Side-chain chemistry at the interface of a nanobody and an alpha/beta hydrolase

The target was an alpha/beta hydrolase from Phnomibacter, possibly a single domain of the protein.

Target sequence: MHPIEWTMPDAGETLPQYAARLAAQIQHPQPILLGVSFGGMLATEISRIMPVQQTIIISSCKCKQELPAWMRTAGKLRLHKIIPYWMVTQFSSLNKYIFDTQSKAEDPYIKQMMLKDTHHLFVKRAVNMILTWQAQTPAHNIMHIHGRADKLLLPKRVQANYWLNDAGHFMIWNRADEVSQYINAILDSLVKG

The binder was a 122-residue nanobody, numbered sequentially along its chain.

Starting sequence: QVQLQESGGGLVQAGGSLRLSCAKSGRSRSAIVVGWFRQAPGKEREFVAAINWINGDTNYADSVKGRFTILRDKGMNTAYLQMNSLEPEDTAVYYCAADYLEDIDNYEYDFWGQGTQVTVSS

This is the structural model for those sequences.
Amino acid sequence: MHPIEWTMPDAGETLPQYAARLAAQIQHPQPILLGVSFGGMLATEISRIMPVQQTIIISSCKCKQELPAWMRTAGKLRLHKIIPYWMVTQFSSLNKYIFDTQSKAEDPYIKQMMLKDTHHLFVKRAVNMILTWQAQTPAHNIMHIHGRADKLLLPKRVQANYWLNDAGHFMIWNRADEVSQYINAILDSLVKG
Amino acid sequence: QVQLQESGGGLVQAGGSLRLSCAKSGRSRSAIVVGWFRQAPGKEREFVAAINWINGDTNYADSVKGRFTILRDKGMNTAYLQMNSLEPEDTAVYYCAADYLEDIDNYEYDFWGQGTQVTVSS
Repeated sequence: MHPIEWTMPDAGETLPQYAARLAAQIQHPQPILLGVSFGGMLATEISRIMPVQQTIIISSCKCKQELPAWMRTAGKLRLHKIIPYWMVTQFSSLNKYIFDTQSKAEDPYIKQMMLKDTHHLFVKRAVNMILTWQAQTPAHNIMHIHGRADKLLLPKRVQANYWLNDAGHFMIWNRADEVSQYINAILDSLVKG
Repeated sequence: QVQLQESGGGLVQAGGSLRLSCAKSGRSRSAIVVGWFRQAPGKEREFVAAINWINGDTNYADSVKGRFTILRDKGMNTAYLQMNSLEPEDTAVYYCAADYLEDIDNYEYDFWGQGTQVTVSS
């Protein structure tokens, strides 16, 4: 299992454009993709442009309709271009929590992706990509794991396949064992037969 | 190789109780759904109860609600079916089943036990 190396997004780069650049790192003809939060949106967009065996997303969205209304409105009003750096730190908590080693996920790939440091510029450009995301329909072949208490990406807006009760957006950290059990079940279902 | 092992069946008088056990082993340990089905002689196999191993959500057939309880012990990799207020109509072979992913369309689970006989006498 090979983590995708994060490169700095270009100024003004859209989520599909960034996904295409990162997809060039993938050597497998039909990989299994795994992404958390922004990484899940990115994995979703990679799934639109290449064959994948299975995409698994955690605490994430599959299209812009699954974003909270305020995020869609902020992008429509171009608020992403005037967001101060202190507001960017609110979104960087997603990446900071990803690097939290509280997680005991059984899959080393998830842990390794989450331990990378996150540059403030990266977060700003990632927020821009989320707020301007135009995908209207979800990509195919997505298994989505989500928390019923997620306050950032609202349960009422997402159509997840698997849920954790009383779990928030950062469940990959504080409910890592349960999340890993869902991931392992999905992976085992693929090698069956 | 045995993936699900049932135990706890037997003969009980009407109004009595039994507790069935189902131990997950091998590849079934990662299954997220564990359920119980039953089949009386000459009848179709029918759903009894299921539990999501991860989040603990349960589902019951109407005929057993309030009388049967499905439980799990993650540490022992074992599911239980507590059957109270048993009636002669509950007489059947009870099968434990497990599935990697929840499939409610046709109840074709990935793993099945051998079955254990439950007989309720009047």

The site on the target comprised a helix bearing Glu178, Gln181, Tyr182, Ala185, Asp188 and Ser189, a strand from Tyr162 to Leu164, and adjoining loop residues such as Asn165. All structures and changes in binding came from computation, not experiment. Each variant was built on the best design so far, called the reference, and compared with it. Edits were always to the binder, and the residues they touched belonged to the target.

The first variant combined Ser30Asp in CDR1 with Ile54Arg in CDR2. The serine had hydrogen-bonded to the target's Asp188, and the isoleucine had rested against Glu178, Gln181 and Tyr182. Applied to the reference, the pair was predicted to disfavor binding strongly. No reliable complex emerged. An aspartate facing Asp188 would bring like charges together, and arginine may have been too long for its space, so either edit could have been responsible.

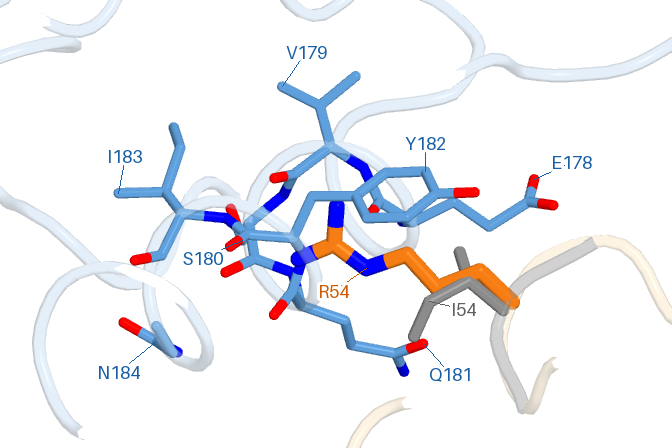
Ile54Arg overlaid on the reference pose near Glu178, Gln181 and Tyr182, with the old side chain gray, the new one orange and target residues blue. The close-ups each come from a single predicted structure, whose polar contacts are dashed; the text counts only contacts that most of the models share.

Ser30Tyr was then paired with Asp57Asn in CDR2, altering the hydrogen-bond partners of the target's Asp188 and Asn165, respectively. In the prediction, these edits seemed to diminish affinity greatly. The binder had no dependable placement. Tyrosine kept a hydroxyl but held it much farther from the backbone, probably beyond the position that suited Asp188, while asparagine removed a charge.

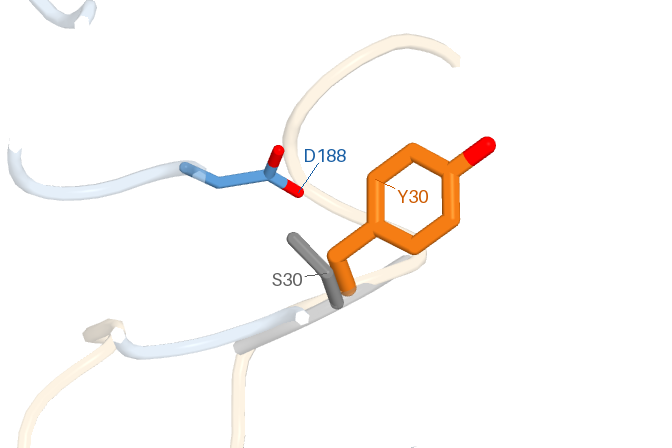
Ser30Tyr overlaid on the reference pose beside the target's Asp188.

Two changes were made to the binder: Ile54Val, against Glu178, Gln181 and Tyr182, and Glu102Asp in CDR3, where the glutamate had only grazed Tyr162. The predicted outcome for binding was an improvement, and this variant became the reference. Val54 still met Glu178 and Tyr182, while Asp102 had no lasting partner. Each edit removed one carbon and preserved the side chain's character. Valine may have fitted the helix more comfortably, though the two effects could not be separated.

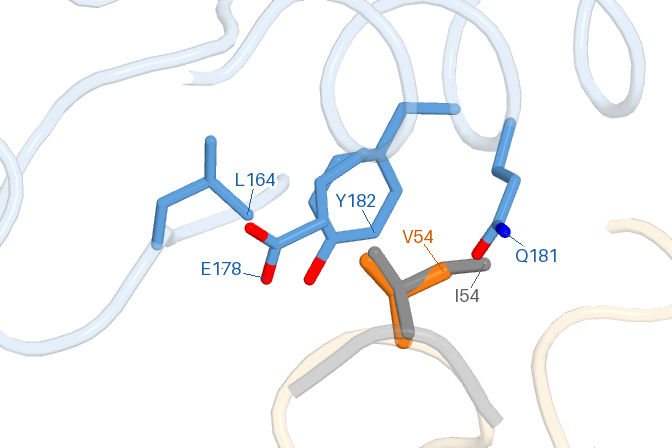
Ile54Val among the target's Leu164, Glu178, Gln181 and Tyr182.

Another variant joined Asp57Gln to Tyr100Glu and Leu101Val in CDR3. In the reference, Asp57 formed a salt bridge with the target's Arg148 and a hydrogen bond with Asn165. Tyr100 lay against Asp188 and Ser189, and Leu101 against Tyr162, Ile186 and Ser189. Carrying these edits, the binder was severely impaired in predicted binding. Its position became uncertain. Glutamine could not form the salt bridge, and glutamate put negative charge near Asp188, both plausible costs.

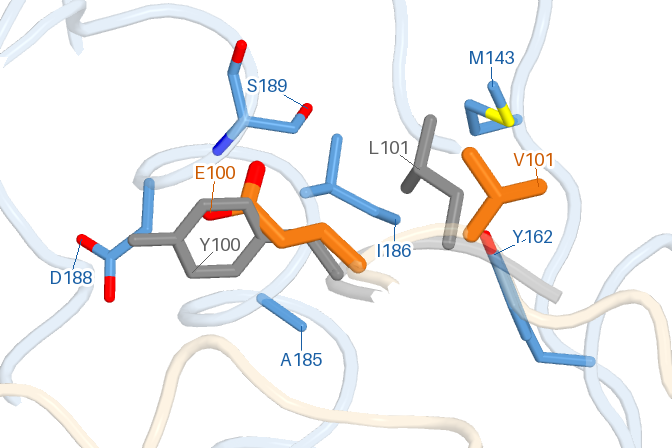
Leu101Val and Tyr100Glu overlaid on the reference pose near Tyr162, Ile186, Asp188 and Ser189.

Ile32Arg in CDR1 came with Val54Tyr and Leu101Val. Ile32 had nestled against the target's Tyr162, Tyr182 and Ala185, Val54 against Glu178 and Tyr182, and Leu101 against Tyr162, Ile186 and Ser189. By prediction, the combination was likely a major setback. No credible pose was found. Arginine would bring charge into a largely nonpolar patch, and tyrosine would need far more room than valine.

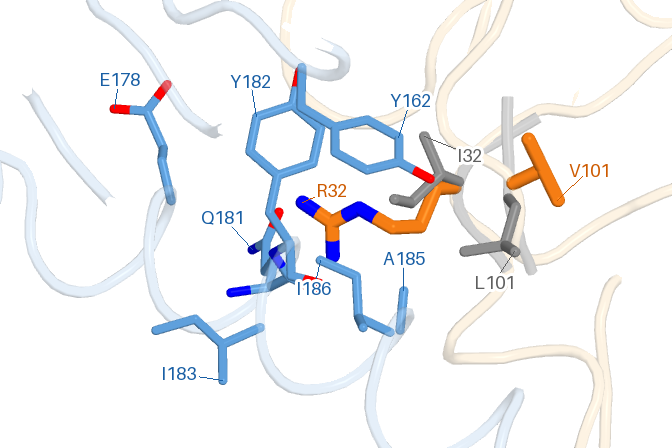
Leu101Val and Ile32Arg overlaid on the reference pose near Tyr162, Tyr182, Ala185 and Ile186.

Ser30Tyr and Val54Tyr were also tried with Asp102Leu. The serine had bonded to the target's Asp188, the valine had touched Glu178 and Tyr182, and the aspartate had lacked a consistent partner. Applied to the reference, the three were computed to disfavor binding heavily. The complex was again poorly defined. Two small contact residues had become large aromatics, which suggested crowding, though the leucine's share was unknown.

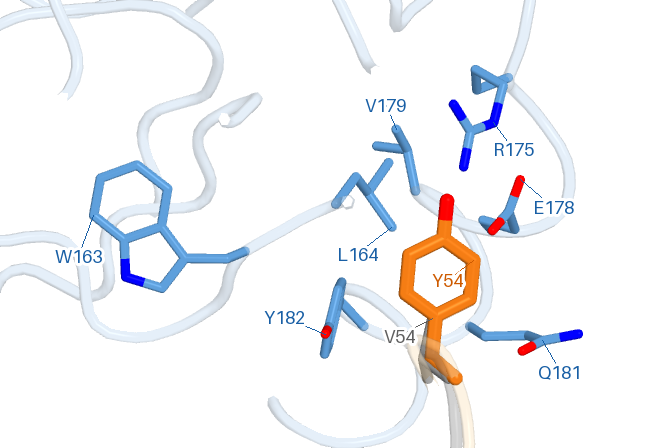
Val54Tyr overlaid on the reference pose near Leu164, Glu178, Gln181 and Tyr182.

Asn55Gly in CDR2 was combined with Glu108Asp in CDR3. Asn55 had hydrogen-bonded to the target's Tyr182 and the backbone of Trp163, and through its own backbone to Asn165. Glu108 had made no regular contact. The edits seemed to diminish predicted affinity. Gly55 merely brushed Tyr182, Asp108 stayed unengaged, and the binder's Asp57 lost its salt bridge with Arg148. The likeliest cause was removal of the asparagine amide, which can both donate and accept hydrogen bonds and had linked the target's strand and helix.

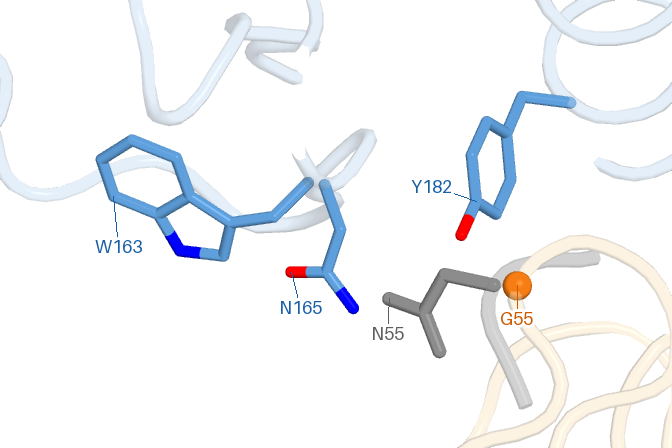
Asn55Gly beside the target's Trp163, Asn165 and Tyr182.

Three changes were made to the binder: Ile32Leu, Tyr100Met and Leu101Pro. Between them, the old residues had covered the target's Tyr162, Tyr182, Ala185, Ile186, Asp188 and Ser189. The predicted outcome was a steep decline. No trustworthy arrangement remained. All three replacements were nonpolar, so hydrophobicity alone was apparently insufficient. Proline may have distorted CDR3, and leucine branches differently from isoleucine.

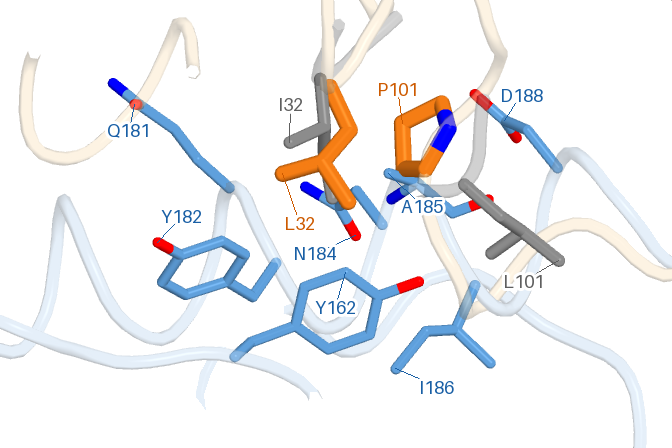
Leu101Pro and Ile32Leu overlaid on the reference pose near Tyr162, Tyr182, Ala185 and Ile186.

Val54Ile restored the original residue where valine had touched the target's Glu178 and Tyr182. It came with Asp105Asn, at a CDR3 position without a stable partner. Carrying both, the binder was impaired in modelled binding relative to the reference. Ile54 added contact with Gln181, but the binder's framework Lys74 lost its hydrogen bond to that residue, and Asn105 remained unengaged. This was consistent with a preference for valine at 54, without isolating it.

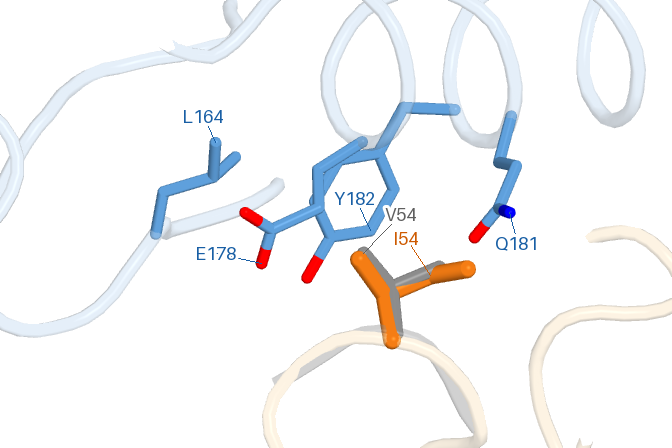
Val54Ile among the target's Leu164, Glu178, Gln181 and Tyr182.

Arg29Ser in CDR1 accompanied Asp105Gly and Asn106Ser in CDR3. None of the old residues had touched the target consistently. The set was likely an improvement in predicted binding, and all three edits entered the reference. The new residues made no lasting contacts either, but the interface shifted. The binder's Tyr100 gained a backbone hydrogen bond to Tyr162 and packing against Ala185, while Leu101 left Ile186 and Ser189. The smaller side chains may have let the loops settle differently. Lys74 again lost its bond to Gln181, so that bond appeared dispensable.

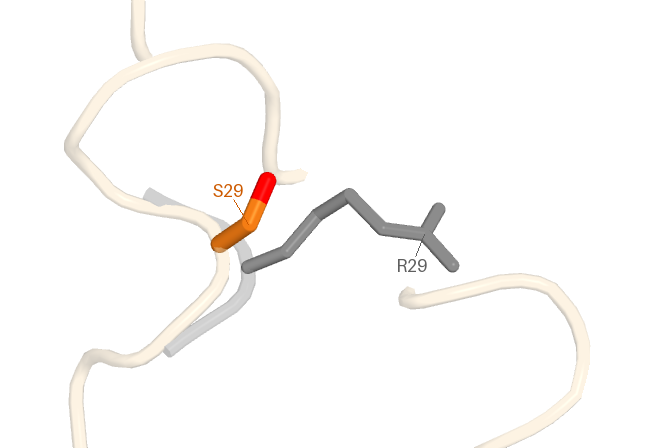
Arg29Ser, with no target residue near enough to be drawn.

Ser30Gly, Ile32Lys and Leu101Phe were tested together. The serine had bonded to the target's Asp188, the isoleucine had lain against Tyr182 and Ala185, and the leucine by then only skimmed Tyr162. Applied to the reference, these edits were predicted to disfavor binding sharply. The binder could not be placed with confidence. Glycine had no hydroxyl to offer Asp188, and lysine, like arginine earlier, probably suited the nonpolar patch at position 32 poorly.

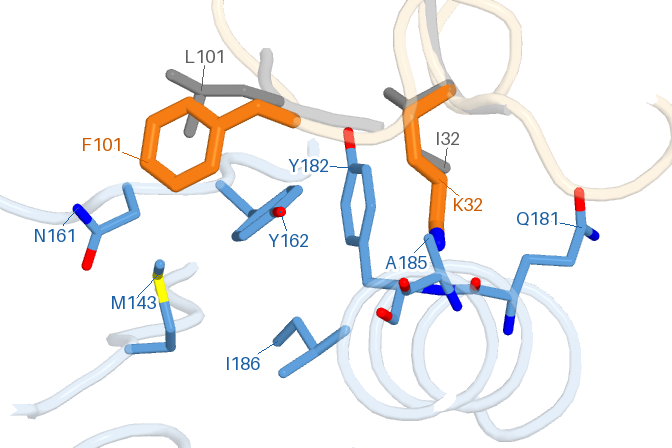
Leu101Phe and Ile32Lys overlaid on the reference pose near Tyr162, Tyr182 and Ala185.

Asn52Val in CDR2 was paired with Val54Ile. Asn52 had hydrogen-bonded to the target's Tyr182, and Val54 now touched Glu178, Gln181 and Tyr182. The pair seemed to diminish computed affinity drastically. No convincing pose survived. Because Ile54 had been compatible with a defined complex before, suspicion fell mainly on Val52, whose side chain could not form a hydrogen bond.

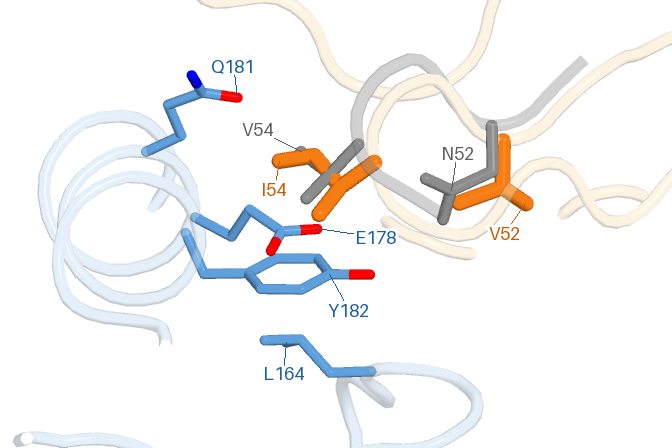
Val54Ile and Asn52Val near the target's Leu164, Glu178, Gln181 and Tyr182.

Two changes were made to the binder: Val34Thr in CDR1, where valine had no persistent contact, and Leu101Lys, where leucine lightly touched the target's Tyr162. The outcome for predicted binding was an improvement, and both edits were carried forward. Thr34 remained unengaged and Lys101 only brushed Tyr162, so the contacts did not explain the gain. Position 101 evidently did not require a nonpolar residue in this design.

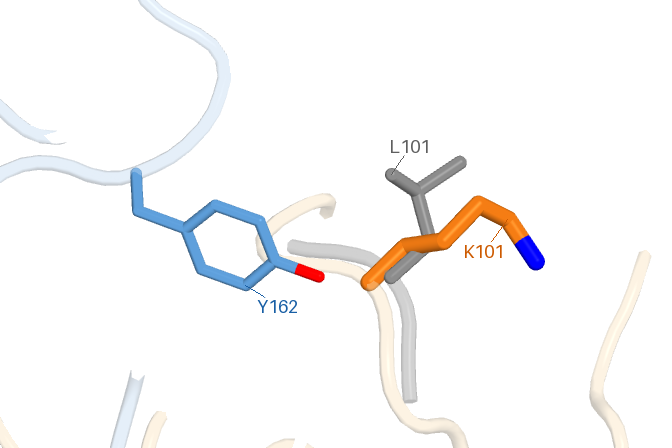
Leu101Lys beside the target's Tyr162.

Asn52Asp was combined with Tyr100Leu. Asn52 had bonded to the target's Tyr182, while Tyr100 had lain against Ala185, Asp188 and Ser189, its backbone bonded to Tyr162. Carrying these edits, the binder was expected to be impaired in binding relative to the reference. Leu100 kept all the tyrosine's partners, but Asp52 lost the hydrogen bond, and the binder's Asn55 rearranged its contacts with Asn165. This pointed toward position 52, where aspartate lacked the amide's hydrogen-bond donor, although leucine may also have contributed.

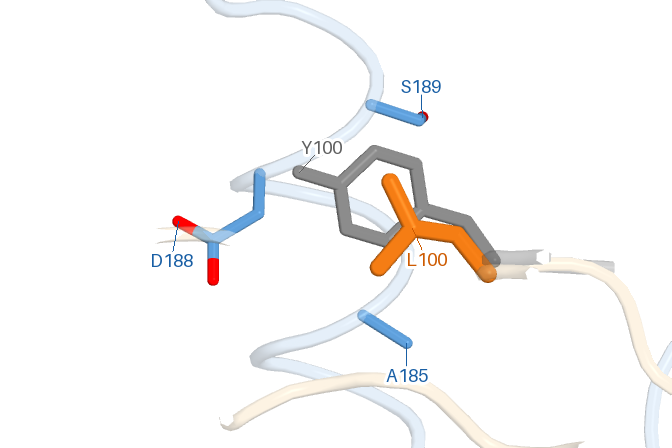
Tyr100Leu against the target's Ala185, Asp188 and Ser189.

Arg27Ser in CDR1 came with Tyr100Gln. Arg27 had hydrogen-bonded to the backbone of the target's Asp188, and Tyr100 had covered Ala185, Asp188 and Ser189 while bonding to Tyr162 through its backbone. On the prediction, the pair was likely a large setback. The binding geometry became unreliable. Serine was probably too short to replace arginine, and glutamine offered less nonpolar surface than tyrosine or leucine.

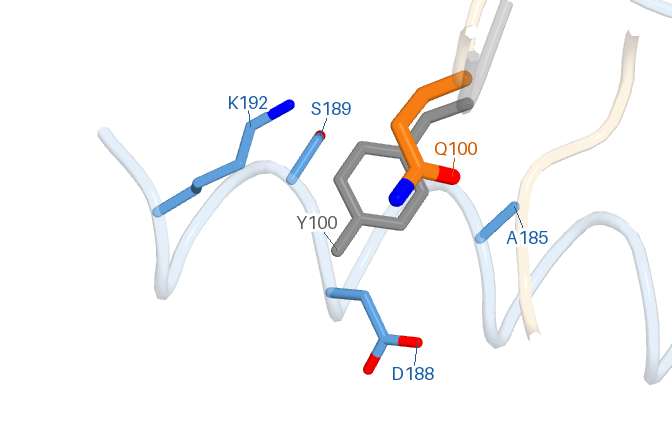
Tyr100Gln overlaid on the reference pose near Ala185, Asp188, Ser189 and Lys192.

The best design overall carried Arg29Ser, Val34Thr, Ile54Val, Leu101Lys, Glu102Asp, Asp105Gly and Asn106Ser. It was predicted to bind far better than the starting nanobody, with a confidently modelled interface. In it, Asp102 lay against the target's Tyr162 and hydrogen-bonded to the backbone of Trp163.

Final sequence: QVQLQESGGGLVQAGGSLRLSCAKSGRSSSAIVTGWFRQAPGKEREFVAAINWVNGDTNYADSVKGRFTILRDKGMNTAYLQMNSLEPEDTAVYYCAADYKDDIGSYEYDFWGQGTQVTVSS

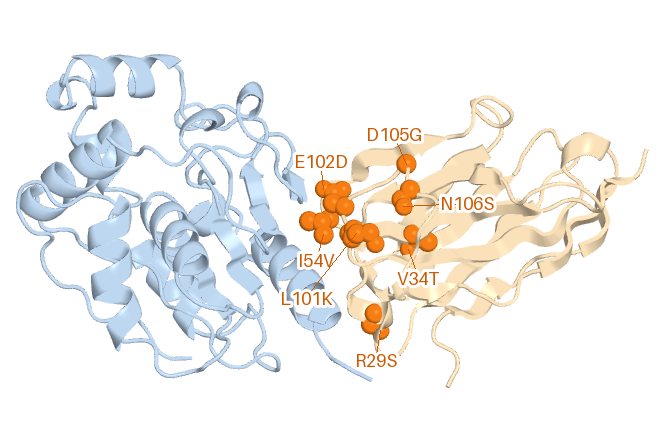
The whole final complex, with the target pale blue, the binder pale orange and side chains that differ from the start as orange spheres.

For this target, the predictions favored compact nonpolar side chains surrounded by well-placed hydrogen bonds. The binder's Ile32 and Val54 supplied the packing around the target's Tyr182, and Tyr100 laid a broad side chain over Ala185, Asp188 and Ser189. Asparagines at binder positions 52 and 55 bonded to Tyr182, with Asn55 also reaching Trp163 and Asn165. Asp57 and Asp102 added bonds in that strand and loop region, while the small hydroxyl residue Ser30 and the long Arg27 engaged the target's Asp188.

The predictions argued against positive charge at binder position 32, bulk at 30 or 54, acidic residues facing Asp188, and loss of either CDR2 amide. Since edits always came in groups, these preferences remained inferences. The predicted gains came from keeping those contacts while trimming position 54 and varying residues at the margins of the interface.